Mutational analysis of a minibinder designed against AdhR

The target was the HTH-type transcriptional regulator AdhR from Bacillota, with the sequence: MLEFEISEVSKITKLKAHTLRYYESIGLIKDIKRNSAGKRIYTEQDLKWLEVINRLRETGMNISKMKEYARLRHMGDDTISERKNMMENHLESINREIKKLLEAKDYVENKIKIYNEMEEKINERGKQI

The starting design was a 64-residue minibinder: SEEEREKARAFIKKVIEEALEKLDNGEKLTKKEKKELKKAFKLLKELDDDDDFDPEEALEDLLQ

Here is the predicted structure of the unmutated complex.
Amino acid sequence: MLEFEISEVSKITKLKAHTLRYYESIGLIKDIKRNSAGKRIYTEQDLKWLEVINRLRETGMNISKMKEYARLRHMGDDTISERKNMMENHLESINREIKKLLEAKDYVENKIKIYNEMEEKINERGKQI
Amino acid sequence: SEEEREKARAFIKKVIEEALEKLDNGEKLTKKEKKELKKAFKLLKELDDDDDFDPEEALEDLLQ
Repeated sequence: MLEFEISEVSKITKLKAHTLRYYESIGLIKDIKRNSAGKRIYTEQDLKWLEVINRLRETGMNISKMKEYARLRHMGDDTISERKNMMENHLESINREIKKLLEAKDYVENKIKIYNEMEEKINERGKQI
Repeated sequence: SEEEREKARAFIKKVIEEALEKLDNGEKLTKKEKKELKKAFKLLKELDDDDDFDPEEALEDLLQ
């Protein structure tokens, strides 16, 4: 089984080492082993879990909800329905943000059209001189 | 002692969790809250016996 020290995990996950430490301190990451020298040792499963954390945080899941999701996942298969419901609610939140961004995109596109028309009118005036 | 270590862990967990919740909600930390968070990071360094962990750097990075 591959084992990773915190510096390697930091490179792979793009999380700073102090972020990994306080995720552990608040229980978002659990059961990190220590070697005989006292160094943290992460497994491939820990890296997979960290990728899940990164994806959910990147898409706006706050720490409180992440901790609840972590708690349910640690309990195993009895919580699959609850975890599914959390992901469905989170997806709904993501879809709301997508809608907001599409509306913002339309607004900016219209502003660009207006400025293009203004530039063409200015250029026509310059040509008539 | 183990009692002292357990109390330190509880303090660290509470302070960091509260700070992260506020920042997630777009709130700013007060001077008192920043002081407590700095203390929590110093205790985390001591409990981990980690020479490479810099509590000041961690605080600055979190507040950015």

All structures and binding outcomes here were computed rather than measured, and experiments might show something different.

The I16L/A58E variant was predicted to bind the target worse than the starting design, which remained the incumbent. The mutations reshaped a hydrophobic side chain in binder helix 1 and added a negative charge to helix 3. Neither design could be placed reliably on the target, so contacts did not explain the difference.

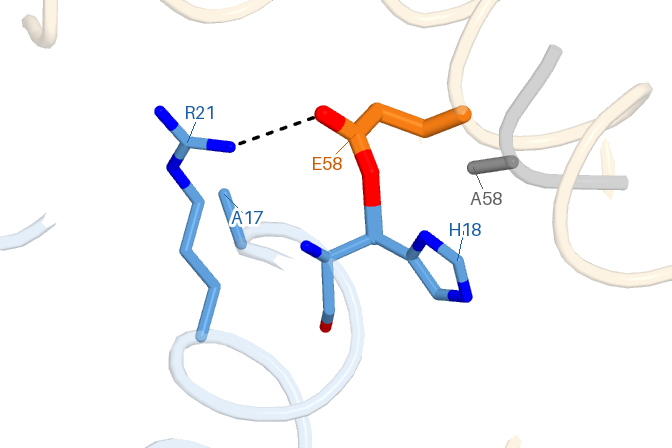
Binder mutation A58E near target A17, H18 and R21, with the old side chain in gray, the new one in orange and target residues in blue. Dashes in these pictures mark polar contacts in a single prediction; the description keeps to bonds found in a majority of the models.

Versus the incumbent, the E17L/L44M variant was predicted to be by far the stronger binder, and both mutations were carried forward. A defined binding mode emerged, in which L17 in binder helix 1 lay against target I26 and K67, and M44 in helix 2 against target R21 and Y22. Leucine plausibly suited the isoleucine and the hydrocarbon stem of the lysine better than a charged glutamate had, while flexible methionine could fit between an arginine and an aromatic ring. Their separate contributions were not resolved.

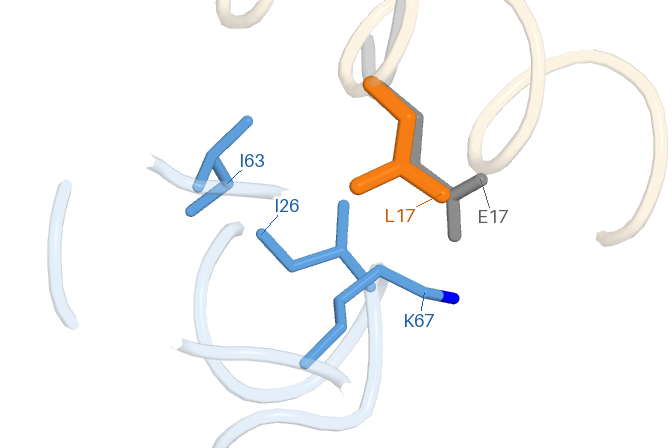
Binder mutation E17L with target I26, I63 and K67.

D50R with D61F rendered the binder far less potent in the prediction, and both were discarded. In the incumbent, loop residue D50 formed a salt bridge with target R21, while D61 in helix 3 formed one with target K16 and hydrogen-bonded to target H18. The variant had no dependable placement, probably because it removed two acids from a basic surface and put a positive charge in place of one.

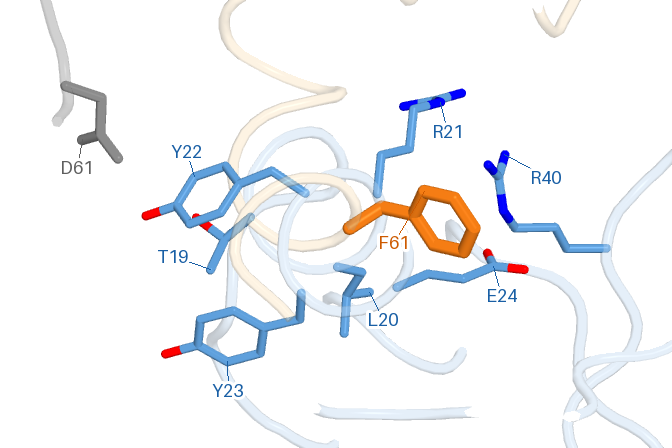
Binder mutation D61F, overlaid on the incumbent's pose, with target T19 through E24 and R40.

Given D61Q alone, the variant was expected to fall far short of the incumbent in binding, and D61 was retained. Its position on the target became uncertain. Glutamine can still form hydrogen bonds, but it is longer than aspartate and uncharged, which suggested that the salt bridge to target K16, or the short reach to target H18, mattered.

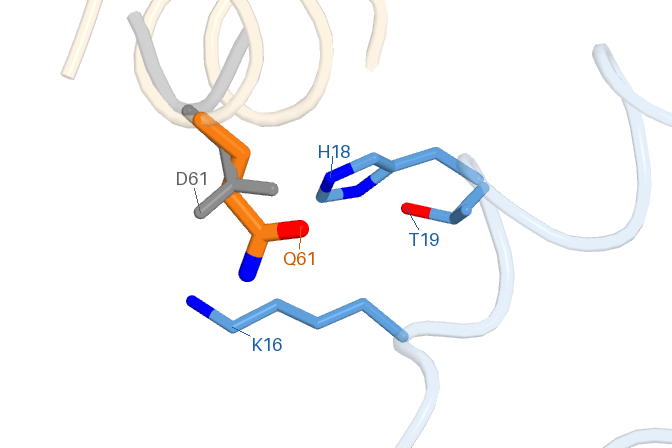
Binder mutation D61Q, overlaid on the incumbent's pose, with target K16, H18 and T19.

In the E57H/D61N variant, modelled recognition of the target was far poorer than in the incumbent, which stayed in place. Binder E57, in helix 3, had rested against target H18, and the variant adopted no clear binding mode. Asparagine preserved the size of D61 without its charge, so the result was consistent with a need for an acid opposite target K16, although E57H could also have contributed.

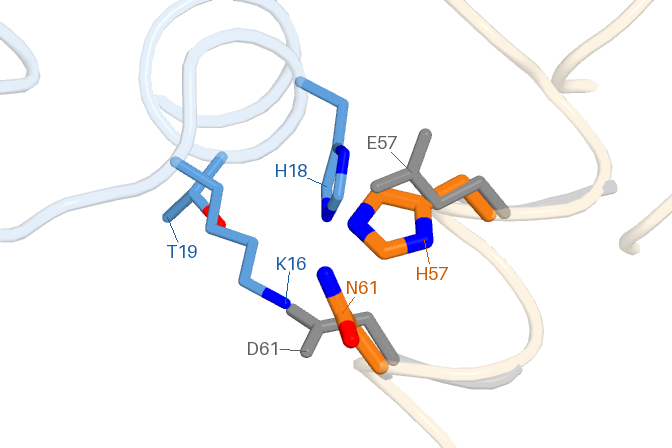
Binder mutations D61N and E57H, overlaid on the incumbent's pose, with target K16, H18 and T19.

The F41L/D50Q variant was predicted to bind far worse than the incumbent and was dropped. F41 in binder helix 2 had contacted target Y22, and D50 had paired with target R21. No reliable complex was obtained, and the loss of the aromatic ring, the negative charge or both could have been responsible.

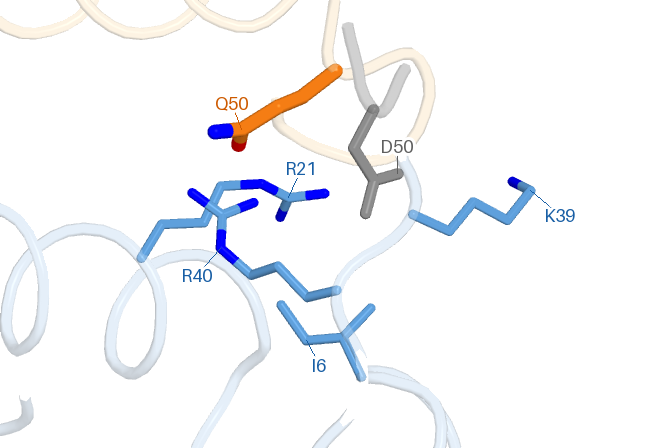
Binder mutation D50Q, overlaid on the incumbent's pose, with target I6, R21, K39 and R40.

Versus the incumbent, the I12N/D61Y variant was computed to be a much weaker binder, and it was not kept. I12 in binder helix 1 had only grazed target S25, whereas D61 had engaged target K16 and H18. The variant could not be positioned with confidence. A bulky, neutral tyrosine cannot replace a salt bridge, though a polar asparagine at position 12 might also have disturbed the binder's own packing.

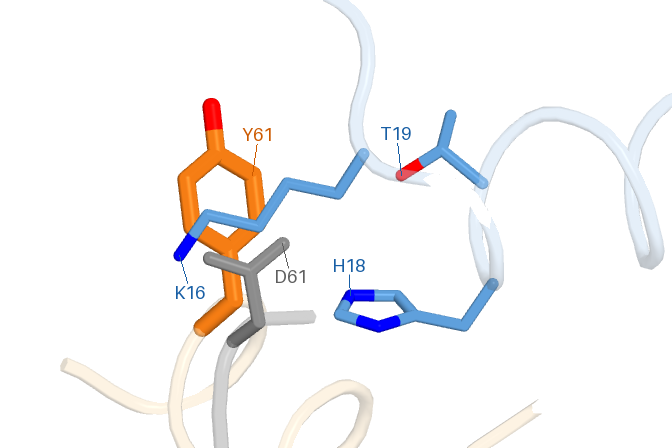
Binder mutation D61Y, overlaid on the incumbent's pose, with target K16, H18 and T19.

M44I was predicted to render the binder far less potent, so methionine stayed. Binder M44 had nestled against target R21 and Y22, but with isoleucine the binding mode was no longer defined. Hydrophobicity alone was apparently insufficient. Isoleucine is shorter and branches next to the backbone, and it probably could not follow the path of the slender methionine chain.

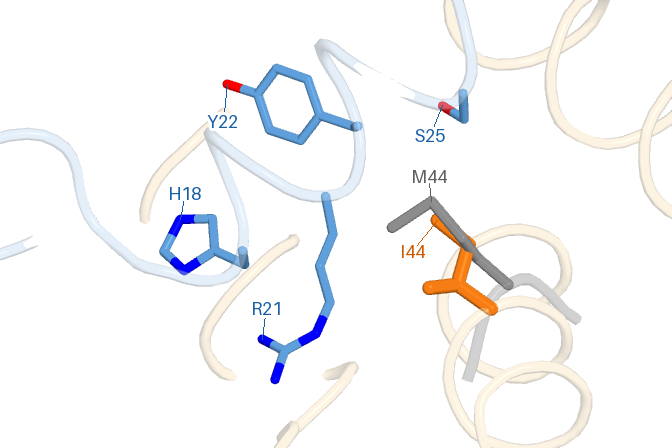
Binder mutation M44I with target H18, R21, Y22 and S25.

Given L17R and F53H, the variant was expected to bind far less well than the incumbent, and it was set aside. Binder L17 had met target I26 and K67, and loop residue F53 had leaned on target H18 and R21. The variant found no settled position. Arginine would have brought a positive charge beside a lysine, and histidine would have offered a smaller, more polar ring, so either could have contributed.

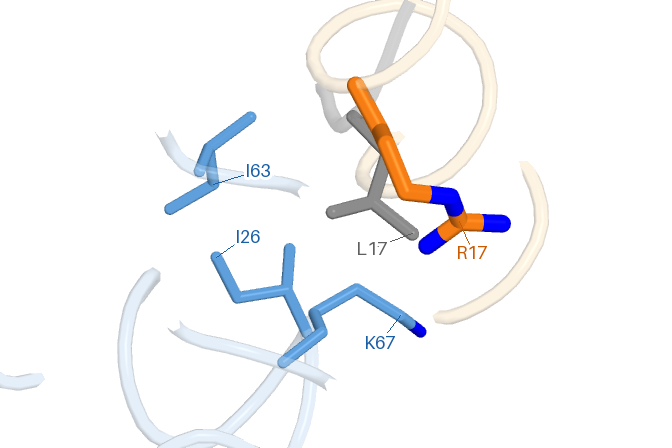
Binder mutation L17R, overlaid on the incumbent's pose, with target I26, I63 and K67.

In the L17F variant, predicted recognition of the target was about equal to that of the incumbent, which kept L17. The phenylalanine retained the contact with target K67 but exchanged target I26 for I63 and S64. This patch seemed able to accommodate nonpolar side chains of different shapes, with the new contacts roughly offsetting the lost one.

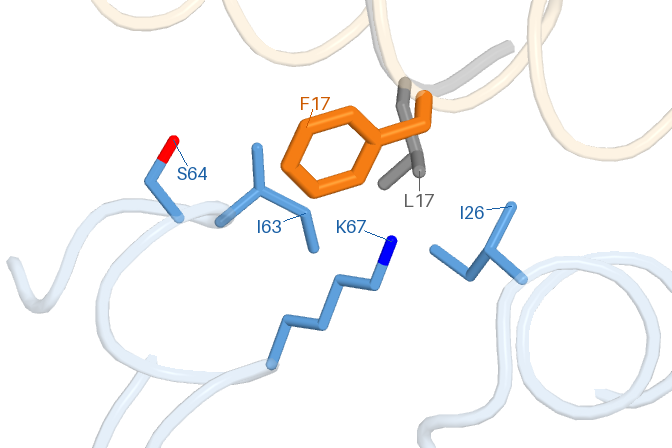
Binder mutation L17F with target I26, I63, S64 and K67.

The F41Q variant bound far worse than the incumbent in the model and was rejected. Binder F41 had sat against target Y22, whereas the glutamine variant had no trustworthy placement. A polar amide was probably a poor substitute for the ring, either against the tyrosine or in supporting the binder's fold.

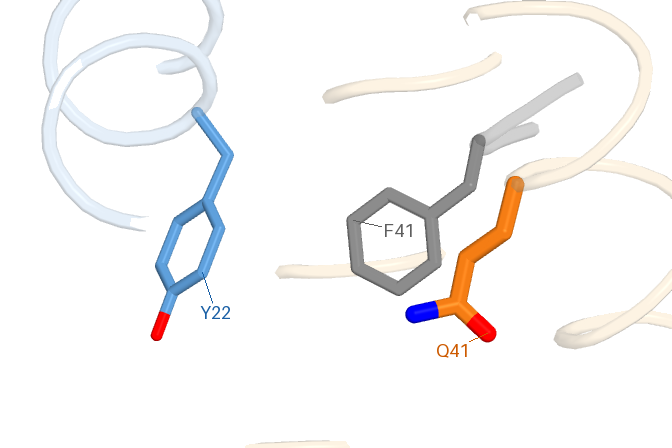
Binder mutation F41Q, overlaid on the incumbent's pose, with target Y22.

Versus the incumbent, the E57I variant was predicted to be much the weaker binder, and E57 was retained. The glutamate had touched only target H18, yet replacing it left the complex poorly defined. That contact did not fully explain so large an effect. Loss of negative charge near a basic surface, or the lower helix propensity of isoleucine, may have played a part.

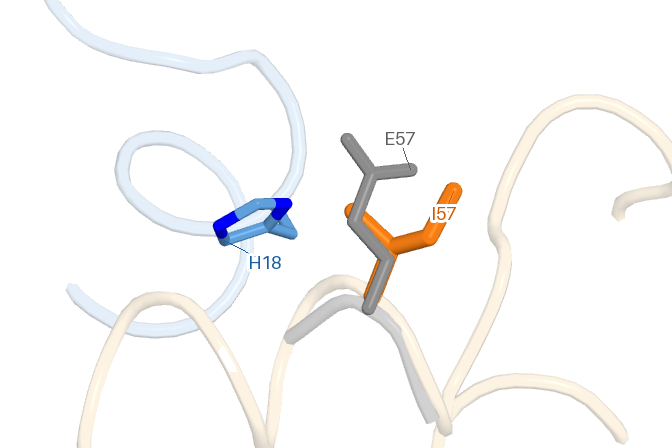
Binder mutation E57I, overlaid on the incumbent's pose, with target H18.

I12L with M44K rendered the binder far less potent in the model, and neither was carried forward. Binder I12 had made only marginal contact with target S25, while M44 had lain along target R21 and Y22. No convincing binding mode remained. Repulsion between the new lysine and target R21 was a plausible cause, although the two mutations were not separated.

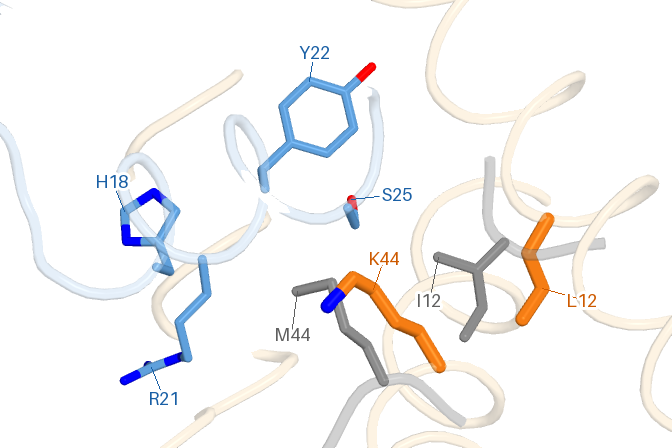
Binder mutations M44K and I12L with target H18, R21, Y22 and S25.

Given L62F, the variant was expected to surpass the incumbent in binding, and it became the new incumbent. Position 62, in binder helix 3, contacted target Y22 both before and after the mutation. Since the partner was unchanged, the gain probably came from a better fit, with phenylalanine presenting a broader, flatter surface to the tyrosine ring.

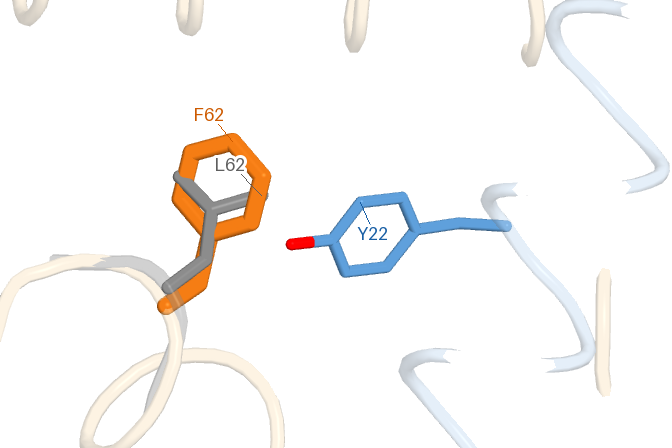
Binder mutation L62F with target Y22.

In the R9E/D51V variant, predicted recognition of the target was improved over the incumbent, and both mutations were adopted. R9 in binder helix 1 had made no consistent target contact, whereas E9 formed a salt bridge with target R21. In the binder's loop, D51 had touched target I6 and paired with target R21, while V51 rested against target A17 and R21. The arginine thus appeared to exchange one acidic partner for another while gaining a nonpolar neighbor, though neither mutation could be credited alone. The gain came despite the loss of hydrogen bonds from binder E21 to target S64 and from the backbone of binder M44 to target R21.

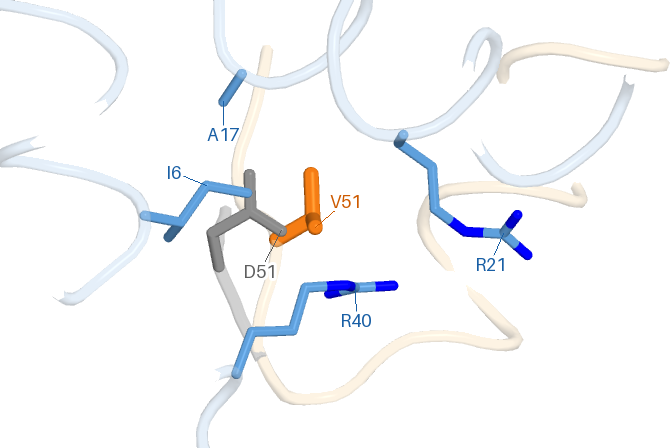
Binder mutation D51V with target I6, A17, R21 and R40.

The I16Y/F62L variant was predicted to bind far worse than the incumbent and was discarded. I16 in binder helix 1 had contacted target Y22 and I26, but Y16 reached only Y22, and L62 made no lasting target contact. Packing of binder F41 against target Y22 and of binder D61 against target H18 was also lost, and binder R5 came close to the like-charged target R34. New contacts from binder L20 to target Y22 and from binder E21 to target S64 evidently did not compensate. The larger tyrosine may have displaced the side chains around target Y22, but its effect could not be separated from the reversal of L62F.

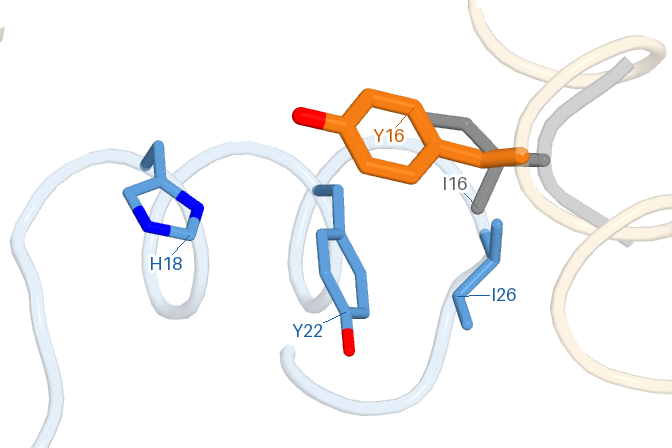
Binder mutation I16Y with target H18, Y22 and I26.

The best design overall carried R9E, E17L, L44M, D51V and L62F. It had a confidently modelled interface and was predicted to bind far better than the starting design. Its sequence was: SEEEREKAEAFIKKVILEALEKLDNGEKLTKKEKKELKKAFKLMKELDDDVDFDPEEALEDFLQ

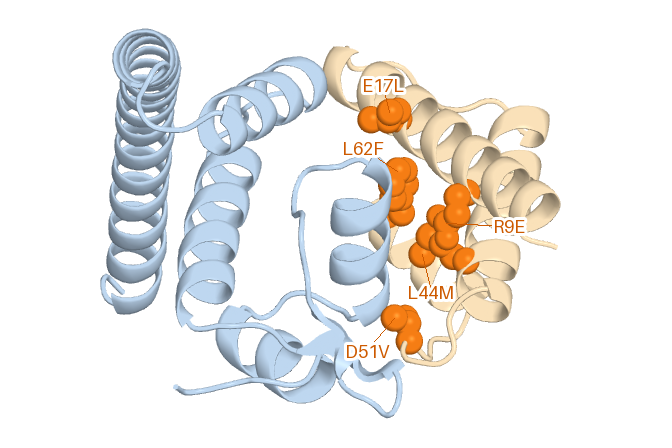
The whole final complex, with the target in pale blue, the binder in pale orange and the side chains that differ from the start as orange spheres.

Taken together, the predictions favored a binder that covered the target's nonpolar patch and supplied acids to the basic residues nearby. In the best design, binder I16, F41, M44 and F62 gathered around target Y22, binder K13, I16 and L17 covered target I26, and binder L20 and E21 met target I63. The preferred side chains were phenylalanine at 41 and 62, flexible methionine at 44, and either leucine or phenylalanine at 17. Isoleucine at 16, valine at 51 and phenylalanine at 53 were supported only by paired mutations.

On the charged side, the predictions favored binder E57 and D61 opposite target K16, with D61 also hydrogen-bonding to target H18. Binder E9 and D48 paired with target R21, D48 and D50 with target R40, D50 with target K39, and D24 with target R57, although positions 9 and 50 were changed only in pairs and 24 and 48 never. The changes most clearly disfavored were neutral replacements at 57 or 61, a polar side chain at 41 and a β-branched one at 44. With less certainty, the predictions also argued against tyrosine at 16 and against positive charge at 17, 44 or 50, where the binder faced the target's own lysines and arginines.